Student: A leucine near the start of the target's chain is ringed by side chains from a 72-residue minibinder. The target is the 3-deoxy-D-manno-octulosonate 8-phosphate phosphatase KdsC from Planctomycetota.

Target sequence: MAQATLAELAARCSGIELLALDVDGVLTDGVIELDDDGVESKHFHVRDGLGLALWHRAGKRSAILSGRAAEVVRRRAEELKIGHVAQGLADKGEAFRAMLGELGLDARQVCYVGDDLIDLPVLRAAGLAACPADAVAEVRQSAQVITEAPGGRGAVREVVETILRAQGLWHNLCEPFRVPAM

Starting binder: MSEELKKIIEAYEEKGDFEKAEILKKAEERSGFFKLSDFTKEELEILDEYAKENGVNALELALAIIREFQKR

The two are predicted to dock like this:
Amino acid sequence: MAQATLAELAARCSGIELLALDVDGVLTDGVIELDDDGVESKHFHVRDGLGLALWHRAGKRSAILSGRAAEVVRRRAEELKIGHVAQGLADKGEAFRAMLGELGLDARQVCYVGDDLIDLPVLRAAGLAACPADAVAEVRQSAQVITEAPGGRGAVREVVETILRAQGLWHNLCEPFRVPAM
Amino acid sequence: MSEELKKIIEAYEEKGDFEKAEILKKAEERSGFFKLSDFTKEELEILDEYAKENGVNALELALAIIREFQKR
């Protein structure tokens, strides 16, 4: 119901060069684990890890826009080589515009993956809006791409595959895995 | 050839919509369906219509056709 026409999707996917991500409910399932010492834990999925590696191998960039701030997010972003990380955000729309200015990108070149109401300003502005299966209704209604996977279960990997397949890049990026190099 | 595309062509022929069937037959004769923008606007409109009428996801249908052509 919220999906664009194929002609619109072809246009929106072809120009995407940056994948910008929410964390909680997108890279994770949205559960916040806090202990009595205030230590926060998050559960990331390994399939998103390879997905982002392939995204970067395609010459594309990635970003995080998070309302919460957590050290574990910084560590995961470093591990995955995510080049732009903004945490502790009250206004994701403002952060999105700042990111575009800093990176020299047009909003039409960005796919944003979000799951909740704080994400709506970015989802409305981005060239392609995507969300996990378990995103809130308002987000699902705003997205052109809704993954089958819920947040934290490979939803970001699914978005990467969708864009790279639409751009005709997926087959070649996967070639090393089908035919070992040595 | 794409089995997904052939199935769609046959569905339009069965309905008597030979114009749409012919448009898709010409698409099947092209090589190079390796990305979504390789479809013409008219082809995408027909795929959208088919997906809506048959309760399938239009994007996934188009990507399946692309995947079949990538096997060549």

How are changes to this binder judged?

Tutor: Each mutant is compared with the template, the best design so far. All structures and binding outcomes here are computed rather than measured.

Student: Estimate whether leucine 36 to tyrosine, with leucine 47 to valine, improves, impairs or maintains predicted binding.

Tutor: It is predicted to impair binding severely. In the template, the binder's loop residue Leu36 rests against the target's Leu9, Ala10 and Ala166, while Leu47 in helix 3 meets the target's Leu6. The mutant has no reliable placement. Tyrosine may be too bulky or valine too short, but their effects cannot be separated.

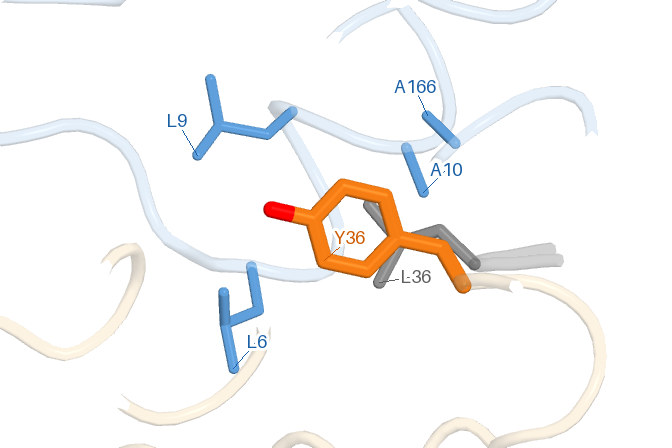
Leucine 36 to tyrosine near the target's Leu6, Leu9, Ala10 and Ala166, with the old side chain gray, the new one orange and target residues blue. Dashes in these pictures mark polar contacts in a single prediction; the text follows the consensus of the predictions, so the two can differ.

Student: Is binding worse or better with aspartate 48 to tyrosine?

Tutor: Far worse, by prediction. The binder's Asp48, in helix 3, lies against the target's Thr5 and Leu6 and hydrogen-bonds to the Leu6 backbone. With tyrosine, no convincing complex emerges. A large ring probably fits poorly where a small polar group approaches the main chain.

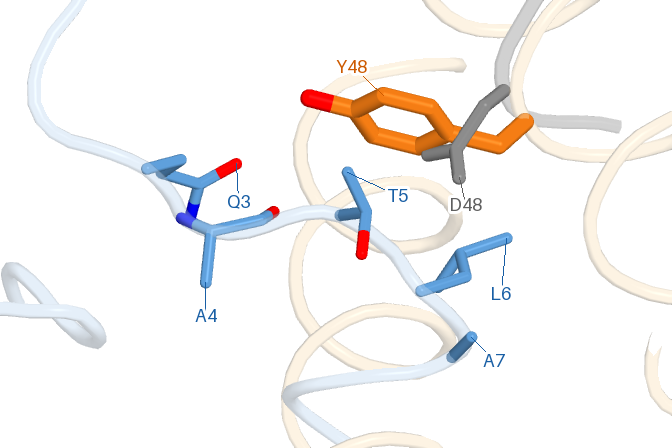
Aspartate 48 to tyrosine beside the target's Gln3 through Ala7.

Student: Would lysine 35 to serine, with leucine 44 to glutamine, be considered affinity-maturing?

Tutor: No, predicted affinity erodes sharply. The binder's loop residue Lys35 touches the target's Gln167, and Leu44 in helix 3 covers the target's Leu6 and Ala7. The mutant's position is uncertain. A polar amide on that greasy patch could be responsible, though the serine may contribute.

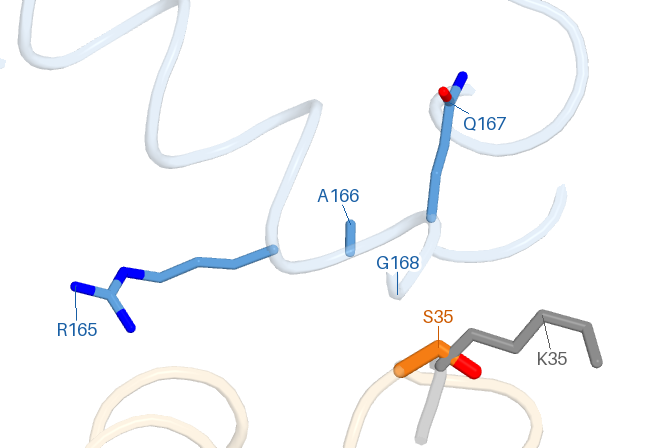
Lysine 35 to serine near the target's Arg165 through Gly168.

Student: What is your estimate for lysine 35 to arginine alone?

Tutor: It is expected to maintain binding. Arginine leans on the target's Gln167 just as lysine does, so either long, positive side chain seems acceptable. The template keeps lysine.

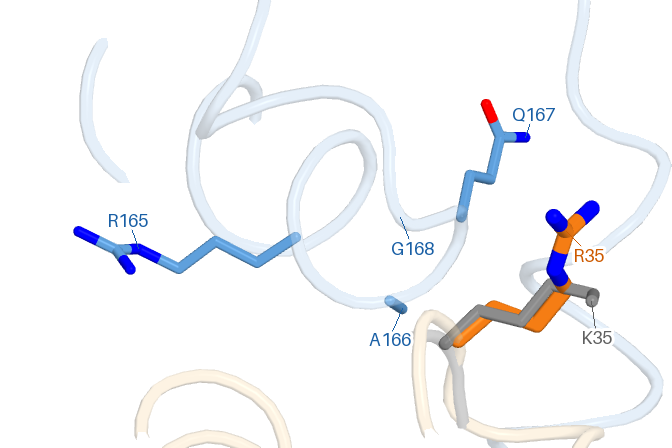
Lysine 35 to arginine beside the target's Gln167 and its neighbours.

Student: Is binding worse or better with alanine 62 to leucine plus glutamine 70 to serine?

Tutor: It is predicted to be much worse. Both sit in the binder's helix 4, Ala62 against the target's Leu6 and Gln70 against its His171. The mutant cannot be placed with confidence. Leucine might crowd an already enclosed spot, but neither change appears alone.

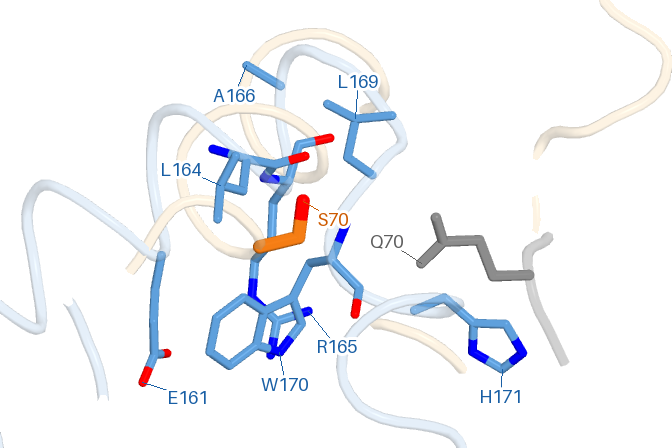
Glutamine 70 to serine near the target's Arg165, Trp170 and His171.

Student: Would serine 37 to phenylalanine mature affinity?

Tutor: No, expected affinity falls steeply. The binder's Ser37, in the loop, only grazes the target's Ala10, whereas phenylalanine presses on both Ala10 and Ser14. The added contact does not explain the loss, but it shows that touching more of the target need not help.

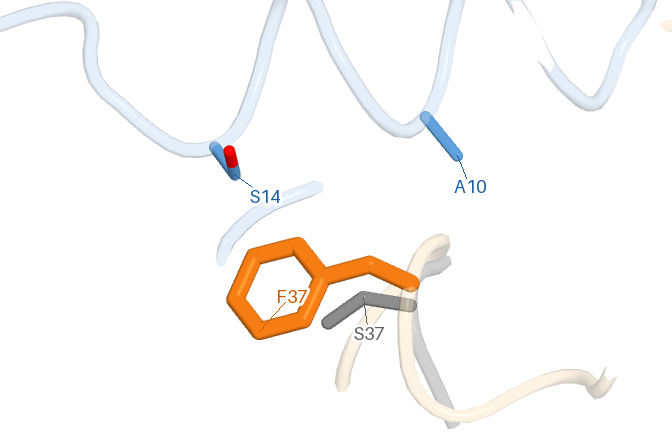
Serine 37 to phenylalanine beside the target's Ala10 and Ser14.

Student: Estimate the effect of aspartate 48 to asparagine.

Tutor: It is predicted to impair binding. Asparagine keeps the hydrogen bond to the target's Leu6 backbone but loses touch with Thr5, and the binder's Glu60 now lies near the target's similarly charged Glu148. Leu6 begins a helix, and exposed backbone amides at a helix start generally favor a negative partner, so aspartate's charge may matter.

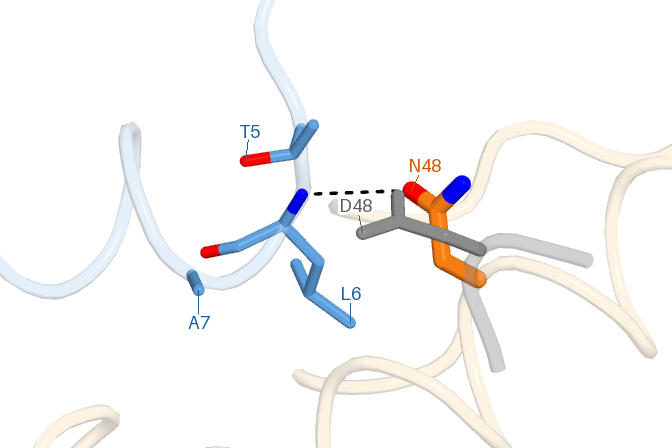
Aspartate 48 to asparagine beside the target's Thr5, Leu6 and Ala7.

Student: And is aspartate 48 to serine worse or better?

Tutor: Worse, in the predictions. Serine hardly reaches the target's Leu6, and both the hydrogen bond and the Thr5 contact disappear. It is uncharged and probably too short.

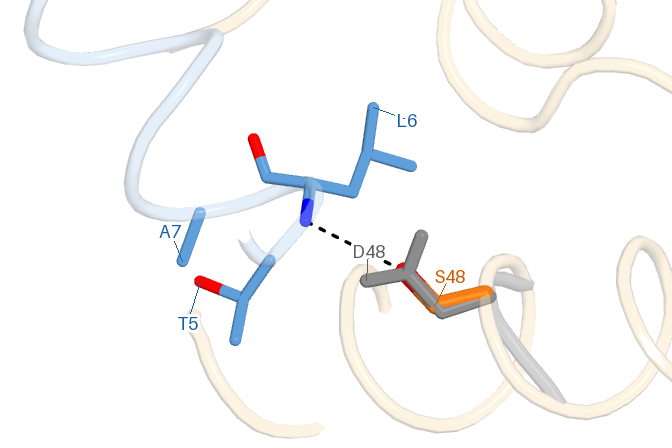
Aspartate 48 to serine with the target's Thr5, Leu6 and Ala7.

Student: Would leucine 47 to methionine, with alanine 58 to valine, count as affinity-maturing?

Tutor: No, modelled affinity drops greatly. The binder's Leu47 and Ala58 meet the target's Leu6 from helices 3 and 4, and the mutant has no dependable bound arrangement. Reshaping this pocket may spoil its fit, though either change could be responsible.

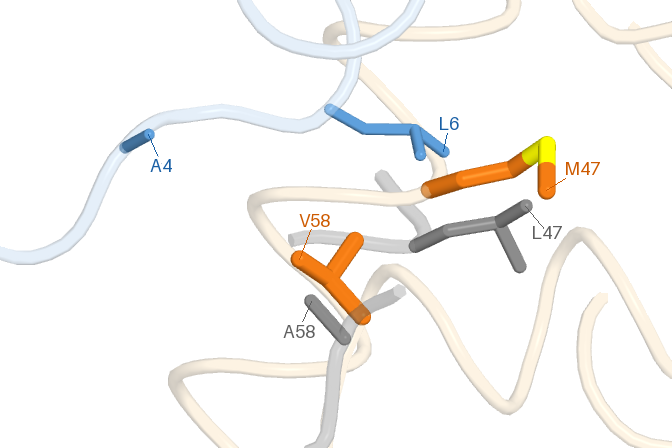
Leucine 47 to methionine and alanine 58 to valine near the target's Ala4 and Leu6.

Student: Is aspartate 48 to glycine, with leucine 63 to glutamate, expected to improve, impair or maintain binding?

Tutor: It is predicted to improve binding, and this mutant becomes the template. The binder's Leu63, in helix 4, lies against the target's Thr162, Arg165 and Ala166. Glutamate instead forms a salt bridge with Arg165 and a hydrogen bond to the target's His171. Gly48 gives up aspartate's hydrogen bond and scarcely meets the target's Leu6.

Elsewhere, Leu6 gains the binder's Leu36 but loses Leu47 and Ala62. The binder's Leu59 trades the target's Leu9 for Arg165, and its Arg67 reaches His171. The new charge pair plausibly outweighs the losses, but this mutant alone cannot assign the credit.

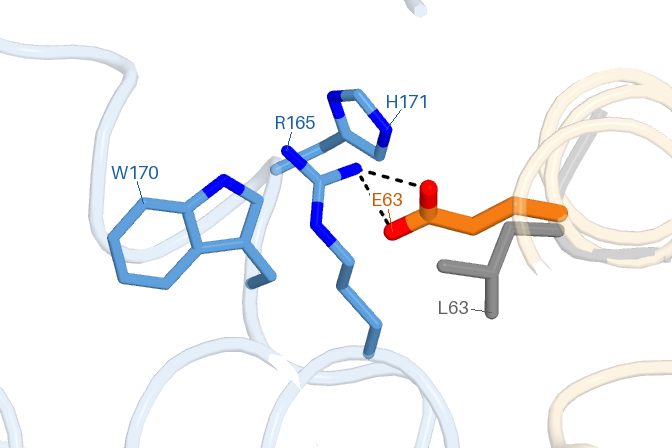
Leucine 63 to glutamate beside the target's Arg165, Trp170 and His171.

Student: Is binding worse or better with phenylalanine 34 to leucine plus alanine 64 to proline?

Tutor: Far worse, as computed. Either side chain at the binder's loop position 34 just brushes the target's Gln167 and Gly168, and position 64 has no lasting contact. The binder's Leu36 also loses the target's Leu9. Proline may distort helix 4, although its effect is not isolated.

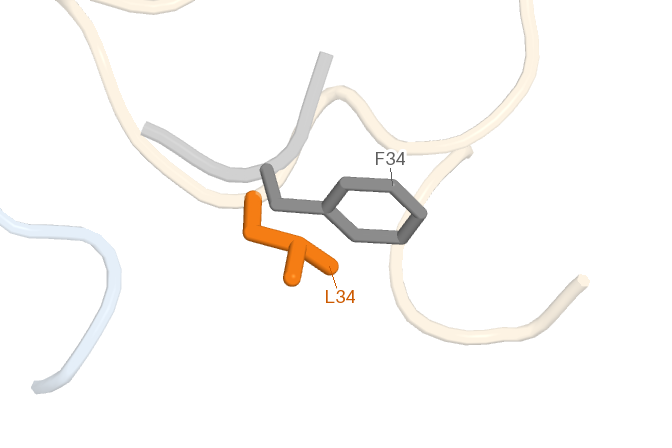
Phenylalanine 34 to leucine, with no target residue near enough to show.

Student: Would leucine 59 to lysine, with glutamate 63 to lysine, mature affinity?

Tutor: No, it is expected to erode affinity heavily. From helix 4, the binder's Leu59 touches the target's Leu6, Thr162 and Arg165, while Glu63 pairs with that arginine. No trustworthy complex is found for the mutant. Together, the lysines would remove a hydrophobic contact and the salt bridge, and probably repel Arg165.

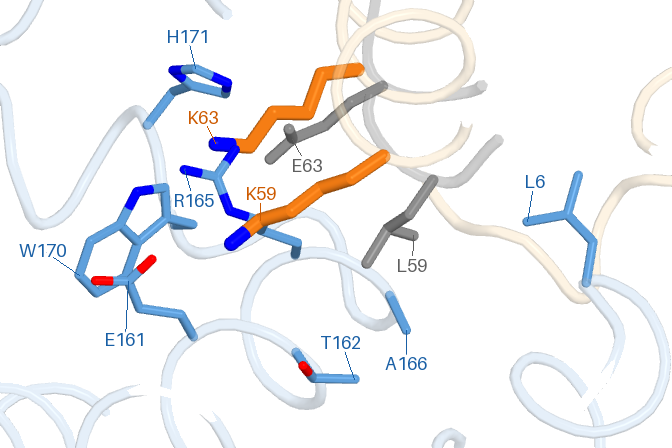
Leucine 59 to lysine and glutamate 63 to lysine near the target's Leu6, Thr162, Arg165 and His171.

Student: Estimate what glycine 48 to aspartate does.

Tutor: It is expected to improve binding, giving a new template. Where glycine offers almost nothing, aspartate regains the target's Thr5 and Leu6, including the backbone hydrogen bond. This design differs from the start only by Glu63, so the earlier gain can now be credited to glutamate, with glycine a handicap.

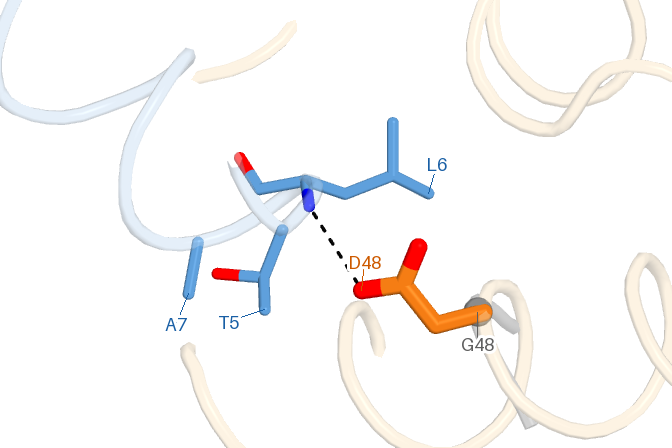
Glycine 48 to aspartate beside the target's Thr5, Leu6 and Ala7.

Student: Is binding worse or better with lysine 71 to methionine?

Tutor: Neither; predicted binding is about the same. At this position in the binder's helix 4, neither side chain consistently meets the target. Lysine stays.

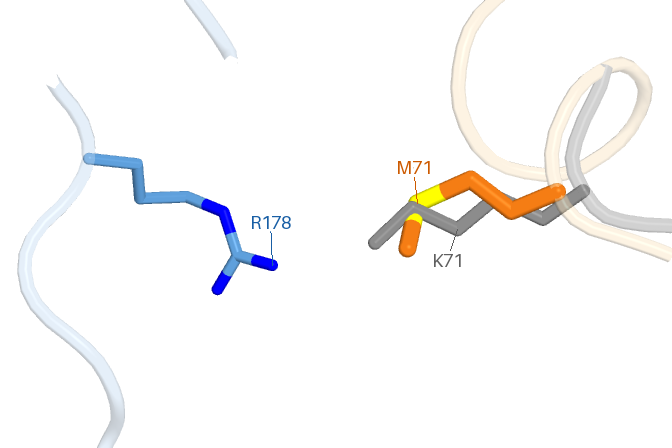
Lysine 71 to methionine with the target's Arg178.

Student: Would phenylalanine 33 to glycine be an affinity-maturing change?

Tutor: Yes, predicted affinity rises, and the template takes the glycine. Neither residue at this loop position holds a contact with the target. However, the binder's Leu59 regains the target's Leu9 and its Ala62 regains Leu6, while its Glu63 lets go of His171. A more flexible loop may let the binder settle differently, but the contacts give no direct explanation.

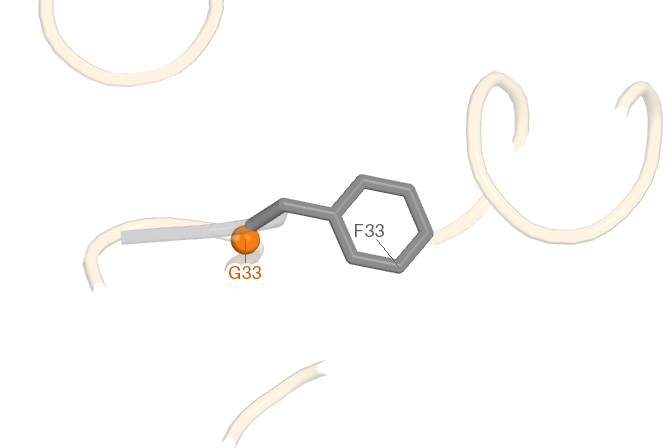
Phenylalanine 33 to glycine, with no target residue close enough to draw.

Student: Is leucine 36 to asparagine expected to improve, impair or maintain binding?

Tutor: It is predicted to impair binding greatly. The binder's Leu36 nestles among the target's Leu6, Leu9, Ala10 and Ala166, and its backbone hydrogen-bonds to that of Ala166. With asparagine, the binder finds no convincing position. Although similar in size, a polar amide probably suits this hydrophobic patch poorly.

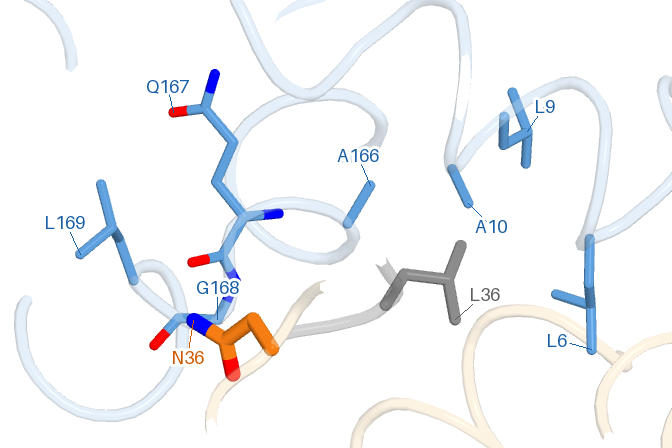
Leucine 36 to asparagine near the target's Leu6, Leu9, Ala10 and Ala166.

Student: Which design is best overall?

Tutor: The one carrying phenylalanine 33 to glycine and leucine 63 to glutamate. It is predicted to bind far better than the start, with a confidently modelled interface.

Final binder: MSEELKKIIEAYEEKGDFEKAEILKKAEERSGGFKLSDFTKEELEILDEYAKENGVNALELAEAIIREFQKR

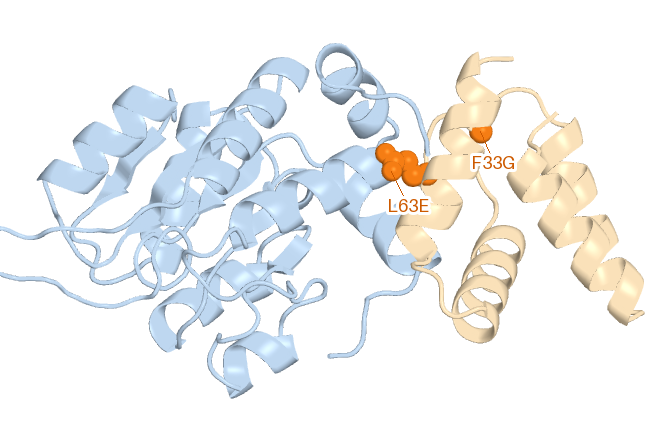
The final complex, with the target pale blue, the binder pale orange and the changes at positions 33 and 63 as orange spheres.

Student: What does this target want from a binder?

Tutor: The predictions favor a close hydrophobic fit around the target's Leu6, supplied by the binder's Leu36, Leu44, Ala58, Leu59 and Ala62. Of these, Leu36 has the clearest individual support. They also favor aspartate at binder position 48, facing the Leu6 backbone, and glutamate at 63, paired with the target's Arg165. On the binder's periphery, glycine is preferred to phenylalanine at 33, while arginine at 35 and methionine at 71 are tolerated.

They disfavor asparagine at 36, phenylalanine at 37 and every replacement tried for Asp48. Larger residues at 58 or 62, glutamine at 44, lysines facing Arg165 and proline in helix 4 also look risky, though that evidence comes only from paired changes.